# Side-chain changes in a minibinder against a gammaproteobacterial zinc-finger protein

The target is a transcription factor zinc-finger domain-containing protein from Gammaproteobacteria, or possibly one domain of it: MKCPKCSSDFEQLQTPLGDVERCTECKGLWIDAYEVEAMKPLADVIDSGDEEIGKAFNVIDRINCPVCPNNQLLRLVDPKQPHIWFESCPTCKGRFYDAGEFKDLATLDLSDFFKKFGLVERL

The starting design is a 68-residue minibinder with two helices: QRPVNQMTPADVLEHVRRKYEPEFERLAEEFRRLHPGDEEAERFIEERRREMRRILDEMLRRLEARMQ

Backbone model:
Amino acid sequence: MKCPKCSSDFEQLQTPLGDVERCTECKGLWIDAYEVEAMKPLADVIDSGDEEIGKAFNVIDRINCPVCPNNQLLRLVDPKQPHIWFESCPTCKGRFYDAGEFKDLATLDLSDFFKKFGLVERL
Amino acid sequence: QRPVNQMTPADVLEHVRRKYEPEFERLAEEFRRLHPGDEEAERFIEERRREMRRILDEMLRRLEARMQ
């Protein structure tokens, strides 16, 4: 399986929360949509966080699904955090996040987690 | 820290605790500073700490069950 943005190999990261593919060069992540929420607690481990590389590759669009032959990914925004971009396959539902995007997504969700405890609301 | 491909459910929980617990304690200290000498504020913090630990323990149980 080849990275849809730079054609480099993916490496598989296997975790108790699920599996993710990471590009060995651009460090973009390929994650099954059903595993995105489950993987967030480990985002800082699986995402390199290299925002400069991620921004450089974020301008590349019109990319194909690395799993589904001849199937173009859709560029979408996260519904809760619309500054977070990702590419999604309409068939297999896999998602591509540029380096740094998944870590940013998960960090903002951690802030929402602490609102349950009331301390953030009262500060 | 253990490479991600070698992490167990316990390693994942410990990683999550290392992220969440210091941030919780930082927020608790700020809250305590805004309510000096308030014993109700201390009880509130302790109840919230217990709830956080309950949620993390449930996460561990679910991860261990998935890996069985």
């Amino acid at each position: 399986m080849k990275c849809p943005k730079c054609s480099s190999d993916f490496e598989q990261l296997q975790t108790p929360l699920g599996d993710v593919e990471r590009c060995t060069e651009c460090k973009g992540l390929w994650i099954d949509a059903y595993e995105v929420e489950a993987m967030k607690p480990l985002a800082d481990v699986i995402d390199s966080g290299d925002e400069e590389i991620g921004k450089a590759f974020n301008v590349i669009d019109r990319i194909n699904c690395p799993v589904c032959p001849n199937n173009q990914l859709l560029r979408l925004v996260d519904p809760k955090q619309p500054h977070i971009w990702f590419e999604s396959c309409p068939t297999c539902k896999g998602r591509f996040y540029d380096a740094g995007e998944f870590k940013d997504l998960a960090t903002l969700d951690l802030s929402d987690f602490f609102k349950k405890f009331g301390l953030v609301e009262r500060l | 820290q253990r490479p991600v491909n070698q992490m167990t459910p316990a390693d994942v929980l410990e990683h999550v605790r290392r992220k969440y617990e210091p941030e919780f304690e930082r927020l608790a200290e700020e809250f305590r500073r805004l309510h000096p000498g308030d014993e109700e504020a201390e009880r509130f913090i302790e109840e919230r700490r217990r709830e956080m630990r309950r949620i993390l323990d449930e996460m561990l149980r679910r991860l261990e069950a998935r890996m069985q």

The site spans three stretches of the target: a strand and loop from Gln12 to Leu17, helix and loop residues between Tyr34 and Ile46, and a helix and loop from Leu110 to Val120. All structures and shifts in binding described here are computed, and none is confirmed by measurement.

Each mutant is made from the incumbent, the best design so far, and compared with it. The first incumbent is the starting design, which cannot be placed reliably on the target.

## Leu27Thr

What happens when Leu27, in the binder's first helix, becomes a smaller, more polar threonine?

Prediction: The change is predicted to be tolerated, with no gain, so the incumbent stays. Neither design has a dependable binding geometry, and the result therefore says little about what this position needs.

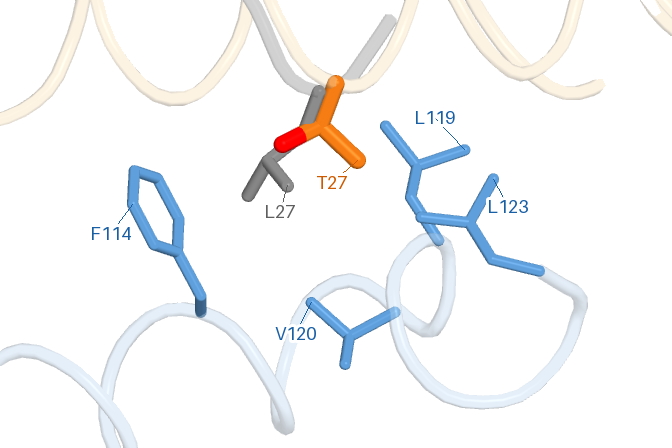
Leu27Thr, with the old side chain in gray, the new one in orange, and target residues Phe114, Leu119, Val120 and Leu123 in blue. These views use one predicted model apiece and draw its polar contacts as dashes; the discussion ignores those that don't recur across predictions.

## His15Tyr

How does the binder fare with a larger aromatic ring in place of His15, in its first helix?

Prediction: Predicted affinity falls, and histidine is kept. With the placement of both designs uncertain, no contact can be offered as the reason.

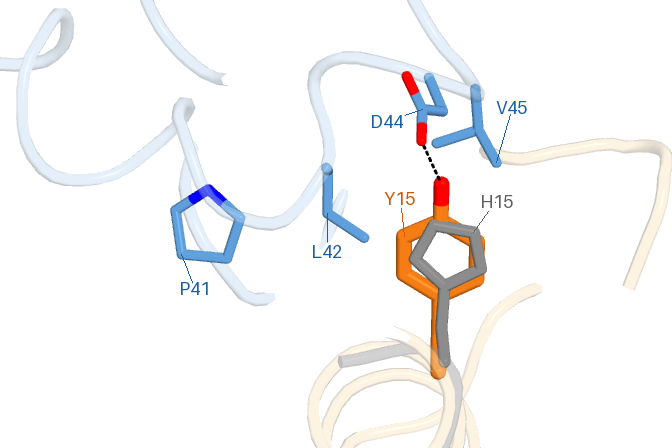
His15Tyr beside target residues Pro41, Leu42, Asp44 and Val45.

## Asn5Pro

What does proline do in place of Asn5, in the binder's opening loop?

Prediction: It is predicted to be damaging and is not carried forward. Proline restricts the backbone and removes its amide hydrogen, which might disfavor a useful loop shape, but neither model is certain enough to show this.

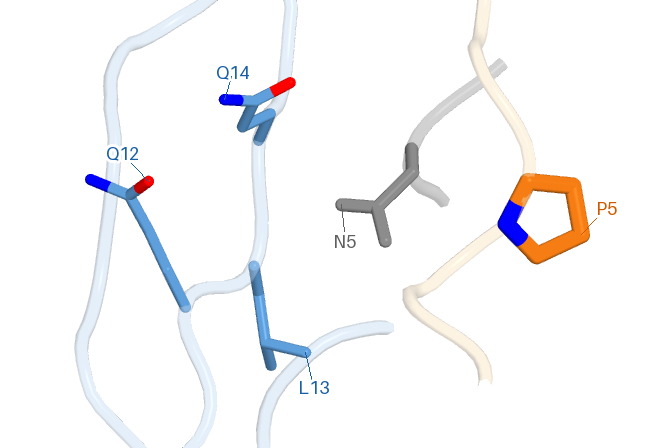
Asn5Pro with target residues Gln12, Leu13 and Gln14.

## Ile55Asp

What follows when hydrophobic Ile55, in the binder's second helix, becomes a negatively charged aspartate?

Prediction: The change is predicted to stabilize the complex greatly, and this mutant becomes the incumbent. The binder now takes a well-defined position, with Asp55 resting against target Phe113 and forming a salt bridge with target Lys116. Isoleucine cannot pair with that charge, so the bridge plausibly helps fix the helix in one orientation along a largely hydrophobic surface.

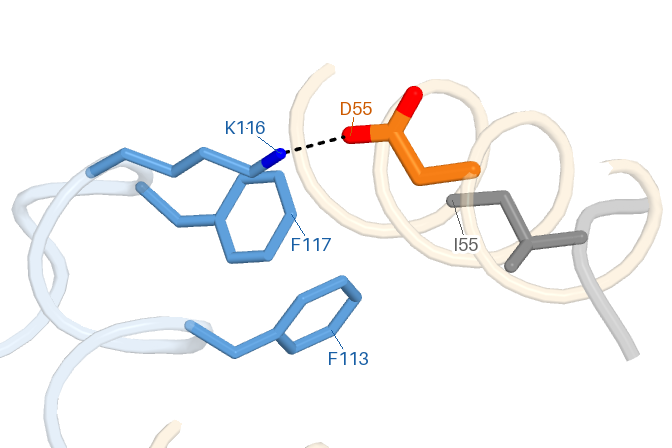
Ile55Asp with target residues Phe113, Lys116 and Phe117.

## Pro36Ala

With Asp55 in place, does it matter if the binder's loop residue Pro36 becomes alanine?

Prediction: Predicted affinity holds about level, and proline stays. Neither residue makes lasting contact with the target, and the loop seems able to do without proline's rigidity.

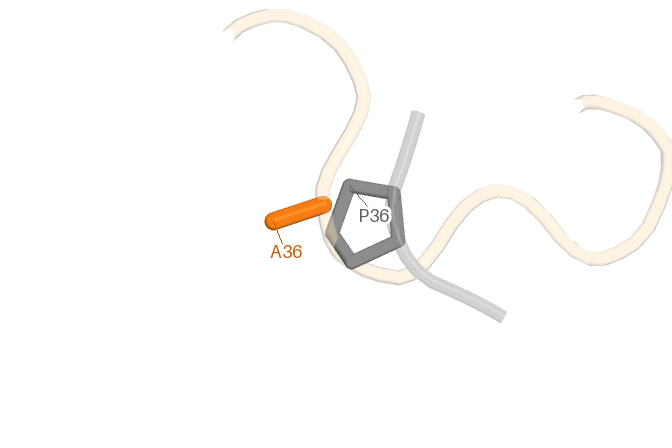
Pro36Ala, with no target residue near enough to be drawn.

## Leu27Met

How does a longer, unbranched methionine compare with Leu27 in the binder's first helix?

Prediction: Predicted affinity falls sharply, so leucine remains. Both side chains touch target Phe114 and Leu119, and the mutant even adds a contact between binder His15 and target Leu42. The contacts do not explain the loss. Leucine's branched shape may fit better, or flexible methionine may cost more to hold still. The neutral result for threonine came before the binder had a defined position, so it is not directly comparable.

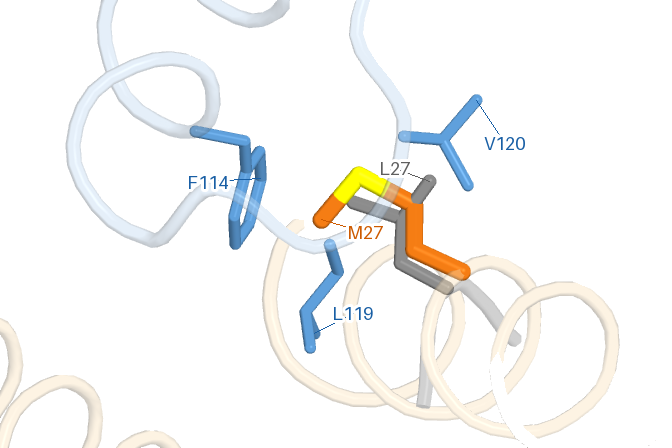
Leu27Met beside target residues Phe114, Leu119 and Val120.

## Met52Trp

What is the effect of tryptophan in place of Met52, in the binder's second helix?

Prediction: It is predicted to destabilize the complex severely, and the incumbent stands. Methionine lies against target Phe113 and Phe117, whereas tryptophan keeps only Phe113.

Elsewhere, binder His15 gains contact with target Leu42, but binder Lys19 loses its hydrogen bond to the backbone of target Pro41. Binder Asp55 and Arg66 also lose their packing against target Phe113 and Ala38, respectively. Such scattered losses suggest that the rigid, bulky ring disturbs the seating of both helices.

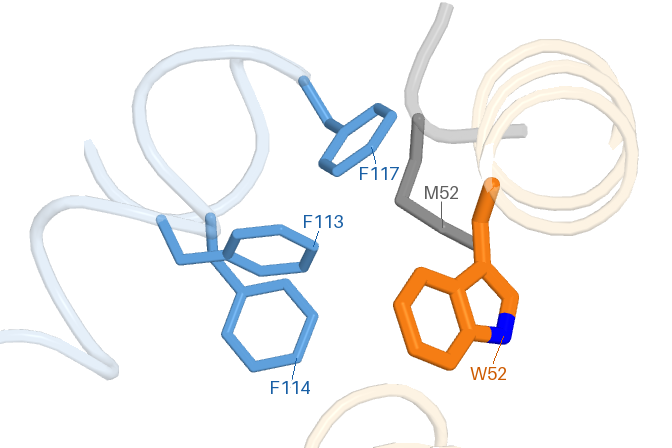
Met52Trp with target residues Phe113, Phe114 and Phe117.

## Pro22Ser

What comes of exchanging Pro22, within the binder's first helix, for serine?

Prediction: Predicted affinity rises, and Ser22 joins Asp55 in the new incumbent. Neither proline nor serine steadily touches the target, but binder Met52 now reaches target Phe114 as well. The benefit is probably indirect: serine can donate the backbone hydrogen bond that proline cannot, which may let the helices settle more closely against the target.

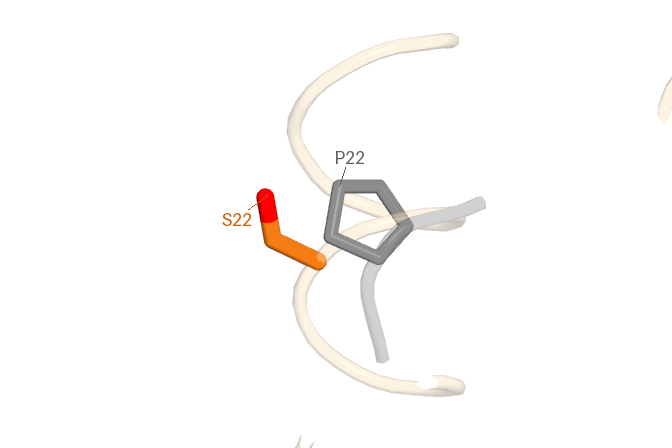
Pro22Ser, with no target residue within drawing range.

## Val4Met

How does the design respond when Val4, in the binder's opening loop, is lengthened to methionine?

Prediction: The change is predicted to be tolerated but does not displace the incumbent. Valine touches target Leu13, Thr15 and Val45. Methionine trades Thr15 for target Ile46, while binder His15 picks up target Val45. This looks like an even exchange on a patch that accepts either hydrophobic shape.

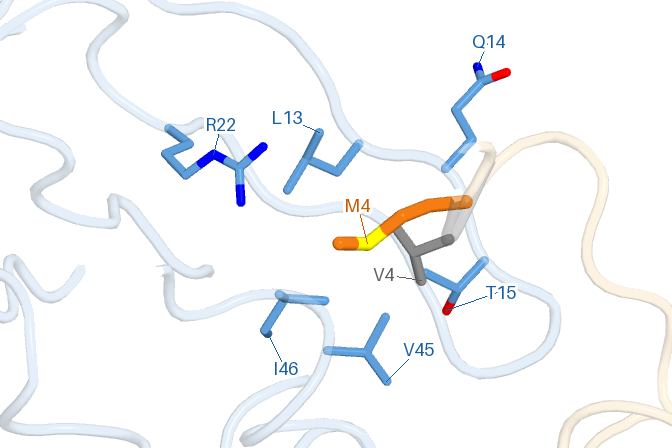
Val4Met among target residues Leu13, Gln14, Thr15, Arg22, Val45 and Ile46.

## Tyr20Met

What happens when aromatic Tyr20, in the binder's first helix, gives way to methionine?

Prediction: This mutant is predicted to be damaging to binding, and tyrosine is retained. Methionine still meets tyrosine's partners, target Leu110, Phe113 and Phe114. However, binder Met52 loses target Phe114 and binder Val4 loses target Thr15, although binder Lys19 gains packing against target Asp44. A broad ring probably fills this aromatic patch better than a slender chain does.

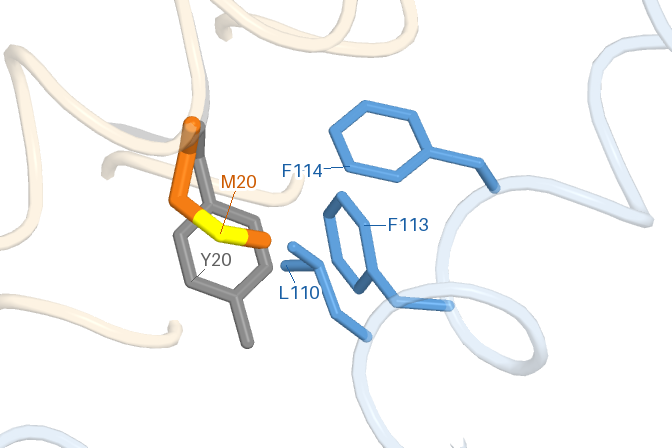
Tyr20Met with target residues Leu110, Phe113 and Phe114.

## Asn5Gly

What if the binder's loop residue Asn5 becomes glycine, which has no side chain?

Prediction: Predicted affinity is about unchanged, and asparagine stays. Asn5 forms a hydrogen bond to the backbone of target Gln14, which glycine only grazes. Binder Lys19 meanwhile adds packing against target Asp44. The hydrogen bond seems to be worth little, or is easily offset.

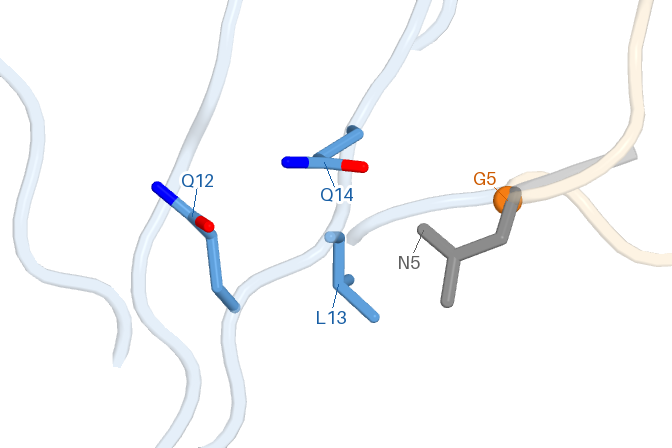
Asn5Gly beside target residues Gln12, Leu13 and Gln14.

## Met7Phe

How does phenylalanine perform in place of Met7, in the same binder loop?

Prediction: It is predicted to be tolerated, leaving the incumbent in place. Both residues lean on target Leu42, and the ring finds no additional partner. Either hydrophobic side chain appears sufficient.

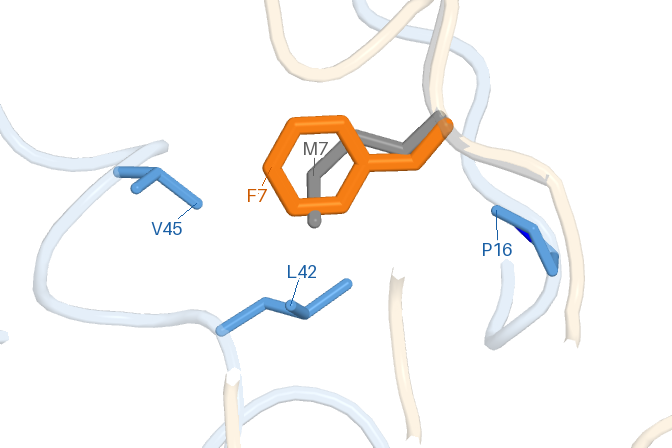
Met7Phe with target residues Pro16, Leu42 and Val45.

## Met52Lys

What results from replacing Met52, in the binder's second helix, with similarly flexible but positively charged lysine?

Prediction: The change is predicted to destabilize the complex and is set aside. Methionine touches target Phe113, Phe114 and Phe117, while lysine holds only Phe113. Binder Phe24 loses target Leu119, binder Phe44 moves from target Leu119 to Phe117, and binder Glu51 loses target Phe117, though binder Glu23 gains target Leu110.

Burying a charge among these rings is probably costly. Taken with the tryptophan mutant, this suggests that the position needs a side chain both nonpolar and slim.

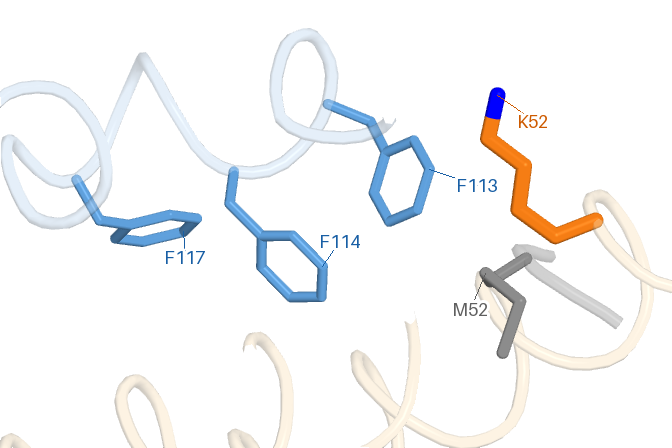
Met52Lys beside target residues Phe113, Phe114 and Phe117.

## Glu51His

Does histidine in place of Glu51, in the binder's second helix, make a difference?

Prediction: Predicted affinity hardly moves, so glutamate is kept. Each side chain lies against target Phe117, which suggests that this contact does not depend on a negative charge.

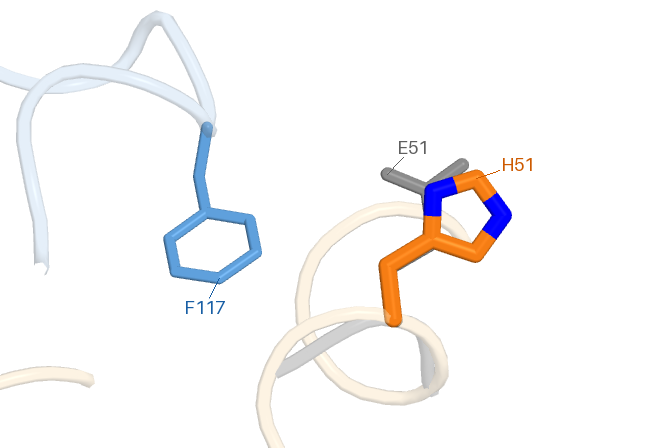
Glu51His with target residue Phe117.

## Asn5Tyr

What does a large aromatic tyrosine do in place of Asn5, in the binder's opening loop?

Prediction: Tyrosine is predicted to be tolerated, without advantage, and is not adopted. The hydrogen bond to target Gln14 gives way to a glancing contact. Binder His15 and Glu23 gain target Val45 and Leu110, respectively, and binder Arg66 forms a hydrogen bond to the backbone of target Ala38. Since both glycine and tyrosine are accepted, proline's earlier penalty more likely reflects backbone restriction than size.

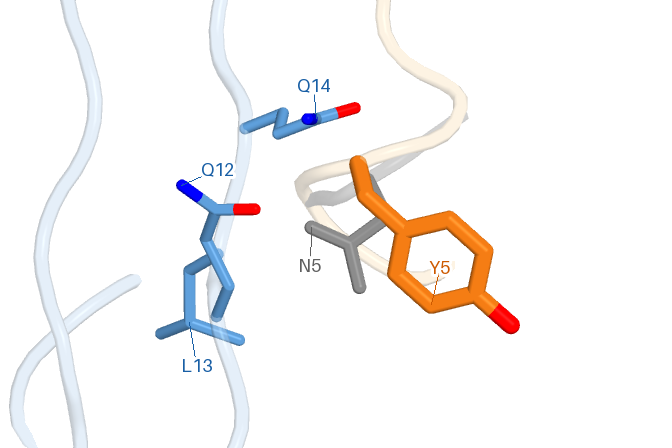
Asn5Tyr with target residues Gln12, Leu13 and Gln14.

## Pro9Asp

What happens when Pro9, at the start of the binder's first helix, becomes aspartate?

Prediction: The change is predicted to be roughly neutral, and the incumbent stays. Proline sits against target Pro16, which aspartate scarcely reaches. That contact may be minor, or aspartate's favorable charge at a helix's amino end may make up for it.

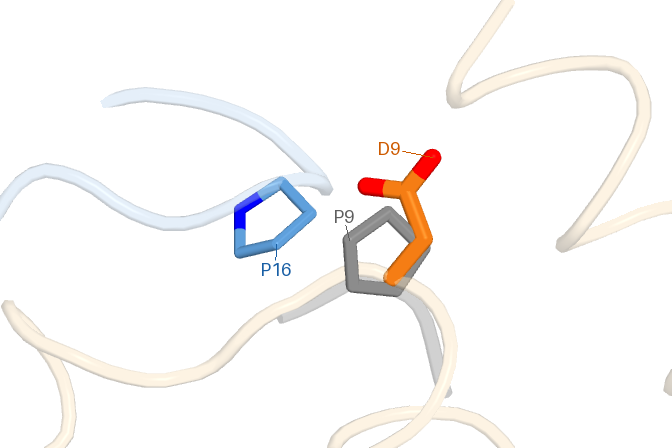
Pro9Asp beside target residue Pro16.

## Tyr20Glu

How does the binder fare with negatively charged glutamate in place of Tyr20, in its first helix?

Prediction: Predicted affinity falls steeply, and tyrosine remains. Glutamate keeps no steady hold on tyrosine's partners, target Leu110, Phe113 and Phe114, and the binder shifts position. Binder Glu23 loses target Phe114, and binder Phe24 and Phe31 lose target Leu119. New packing by binder His15, Lys19 and Leu27, against target Val45, Asp44 and Leu110 respectively, does not compensate.

The order of tyrosine, then methionine, then glutamate suggests that covering this hydrophobic patch matters most, with a ring giving further benefit.

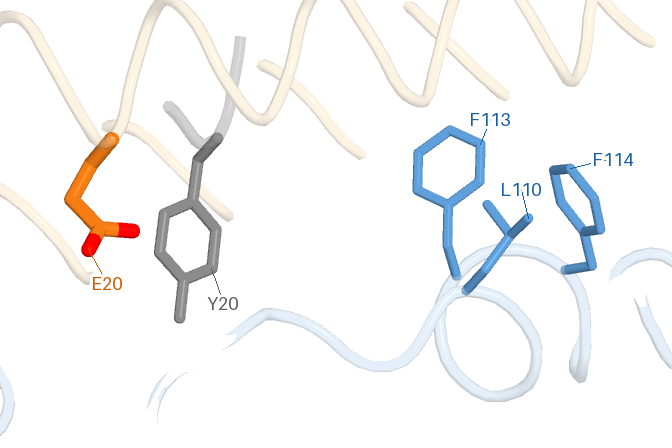
Tyr20Glu with target residues Leu110, Phe113 and Phe114.

## Pro22Ser with Ile55Asp

The best design overall carries Pro22Ser and Ile55Asp, and its predicted affinity is far above that of the start. Its interface is modelled with confidence, and its sequence is: QRPVNQMTPADVLEHVRRKYESEFERLAEEFRRLHPGDEEAERFIEERRREMRRDLDEMLRRLEARMQ

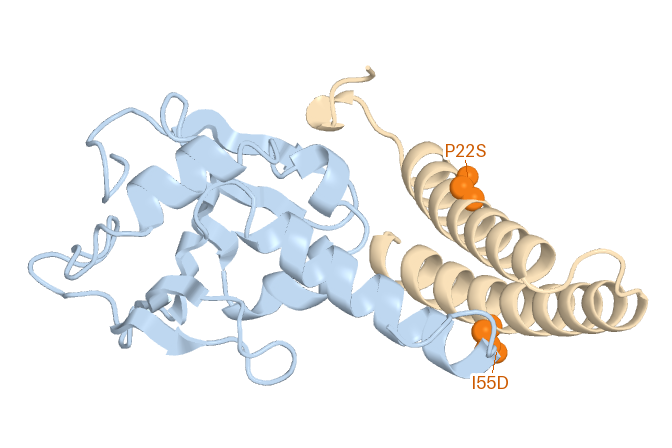
The whole final complex, with the target in pale blue, the binder in pale orange, and the side chains from Pro22Ser and Ile55Asp as orange spheres.

## What this target wants from a binder

The predictions favor closely fitted nonpolar packing against target Leu110, Phe113, Phe114, Phe117 and Leu119. On the binder, this means an aromatic ring at position 20, leucine at 27 and a slim hydrophobic methionine at 52. Beside that patch, they favor aspartate at 55 to pair with target Lys116. Away from the interface, serine is preferred to proline at 22, probably for the sake of the helix.

Binder Phe24, Phe31 and Phe44 also cover target Leu119, while binder His15 and Lys19 make polar contacts with target Asp44, though the worth of each of these contacts is untested. Binder positions 4, 5, 7, 9, 36 and 51 accept at least some substitution, with no predicted gain.

The predictions argue against glutamate or methionine at 20, lysine or tryptophan at 52, and methionine at 27. With less structural support, they also disfavor proline at 5 and tyrosine at 15. Around the target's phenylalanines, they favor matching side-chain shape as well as hydrophobicity.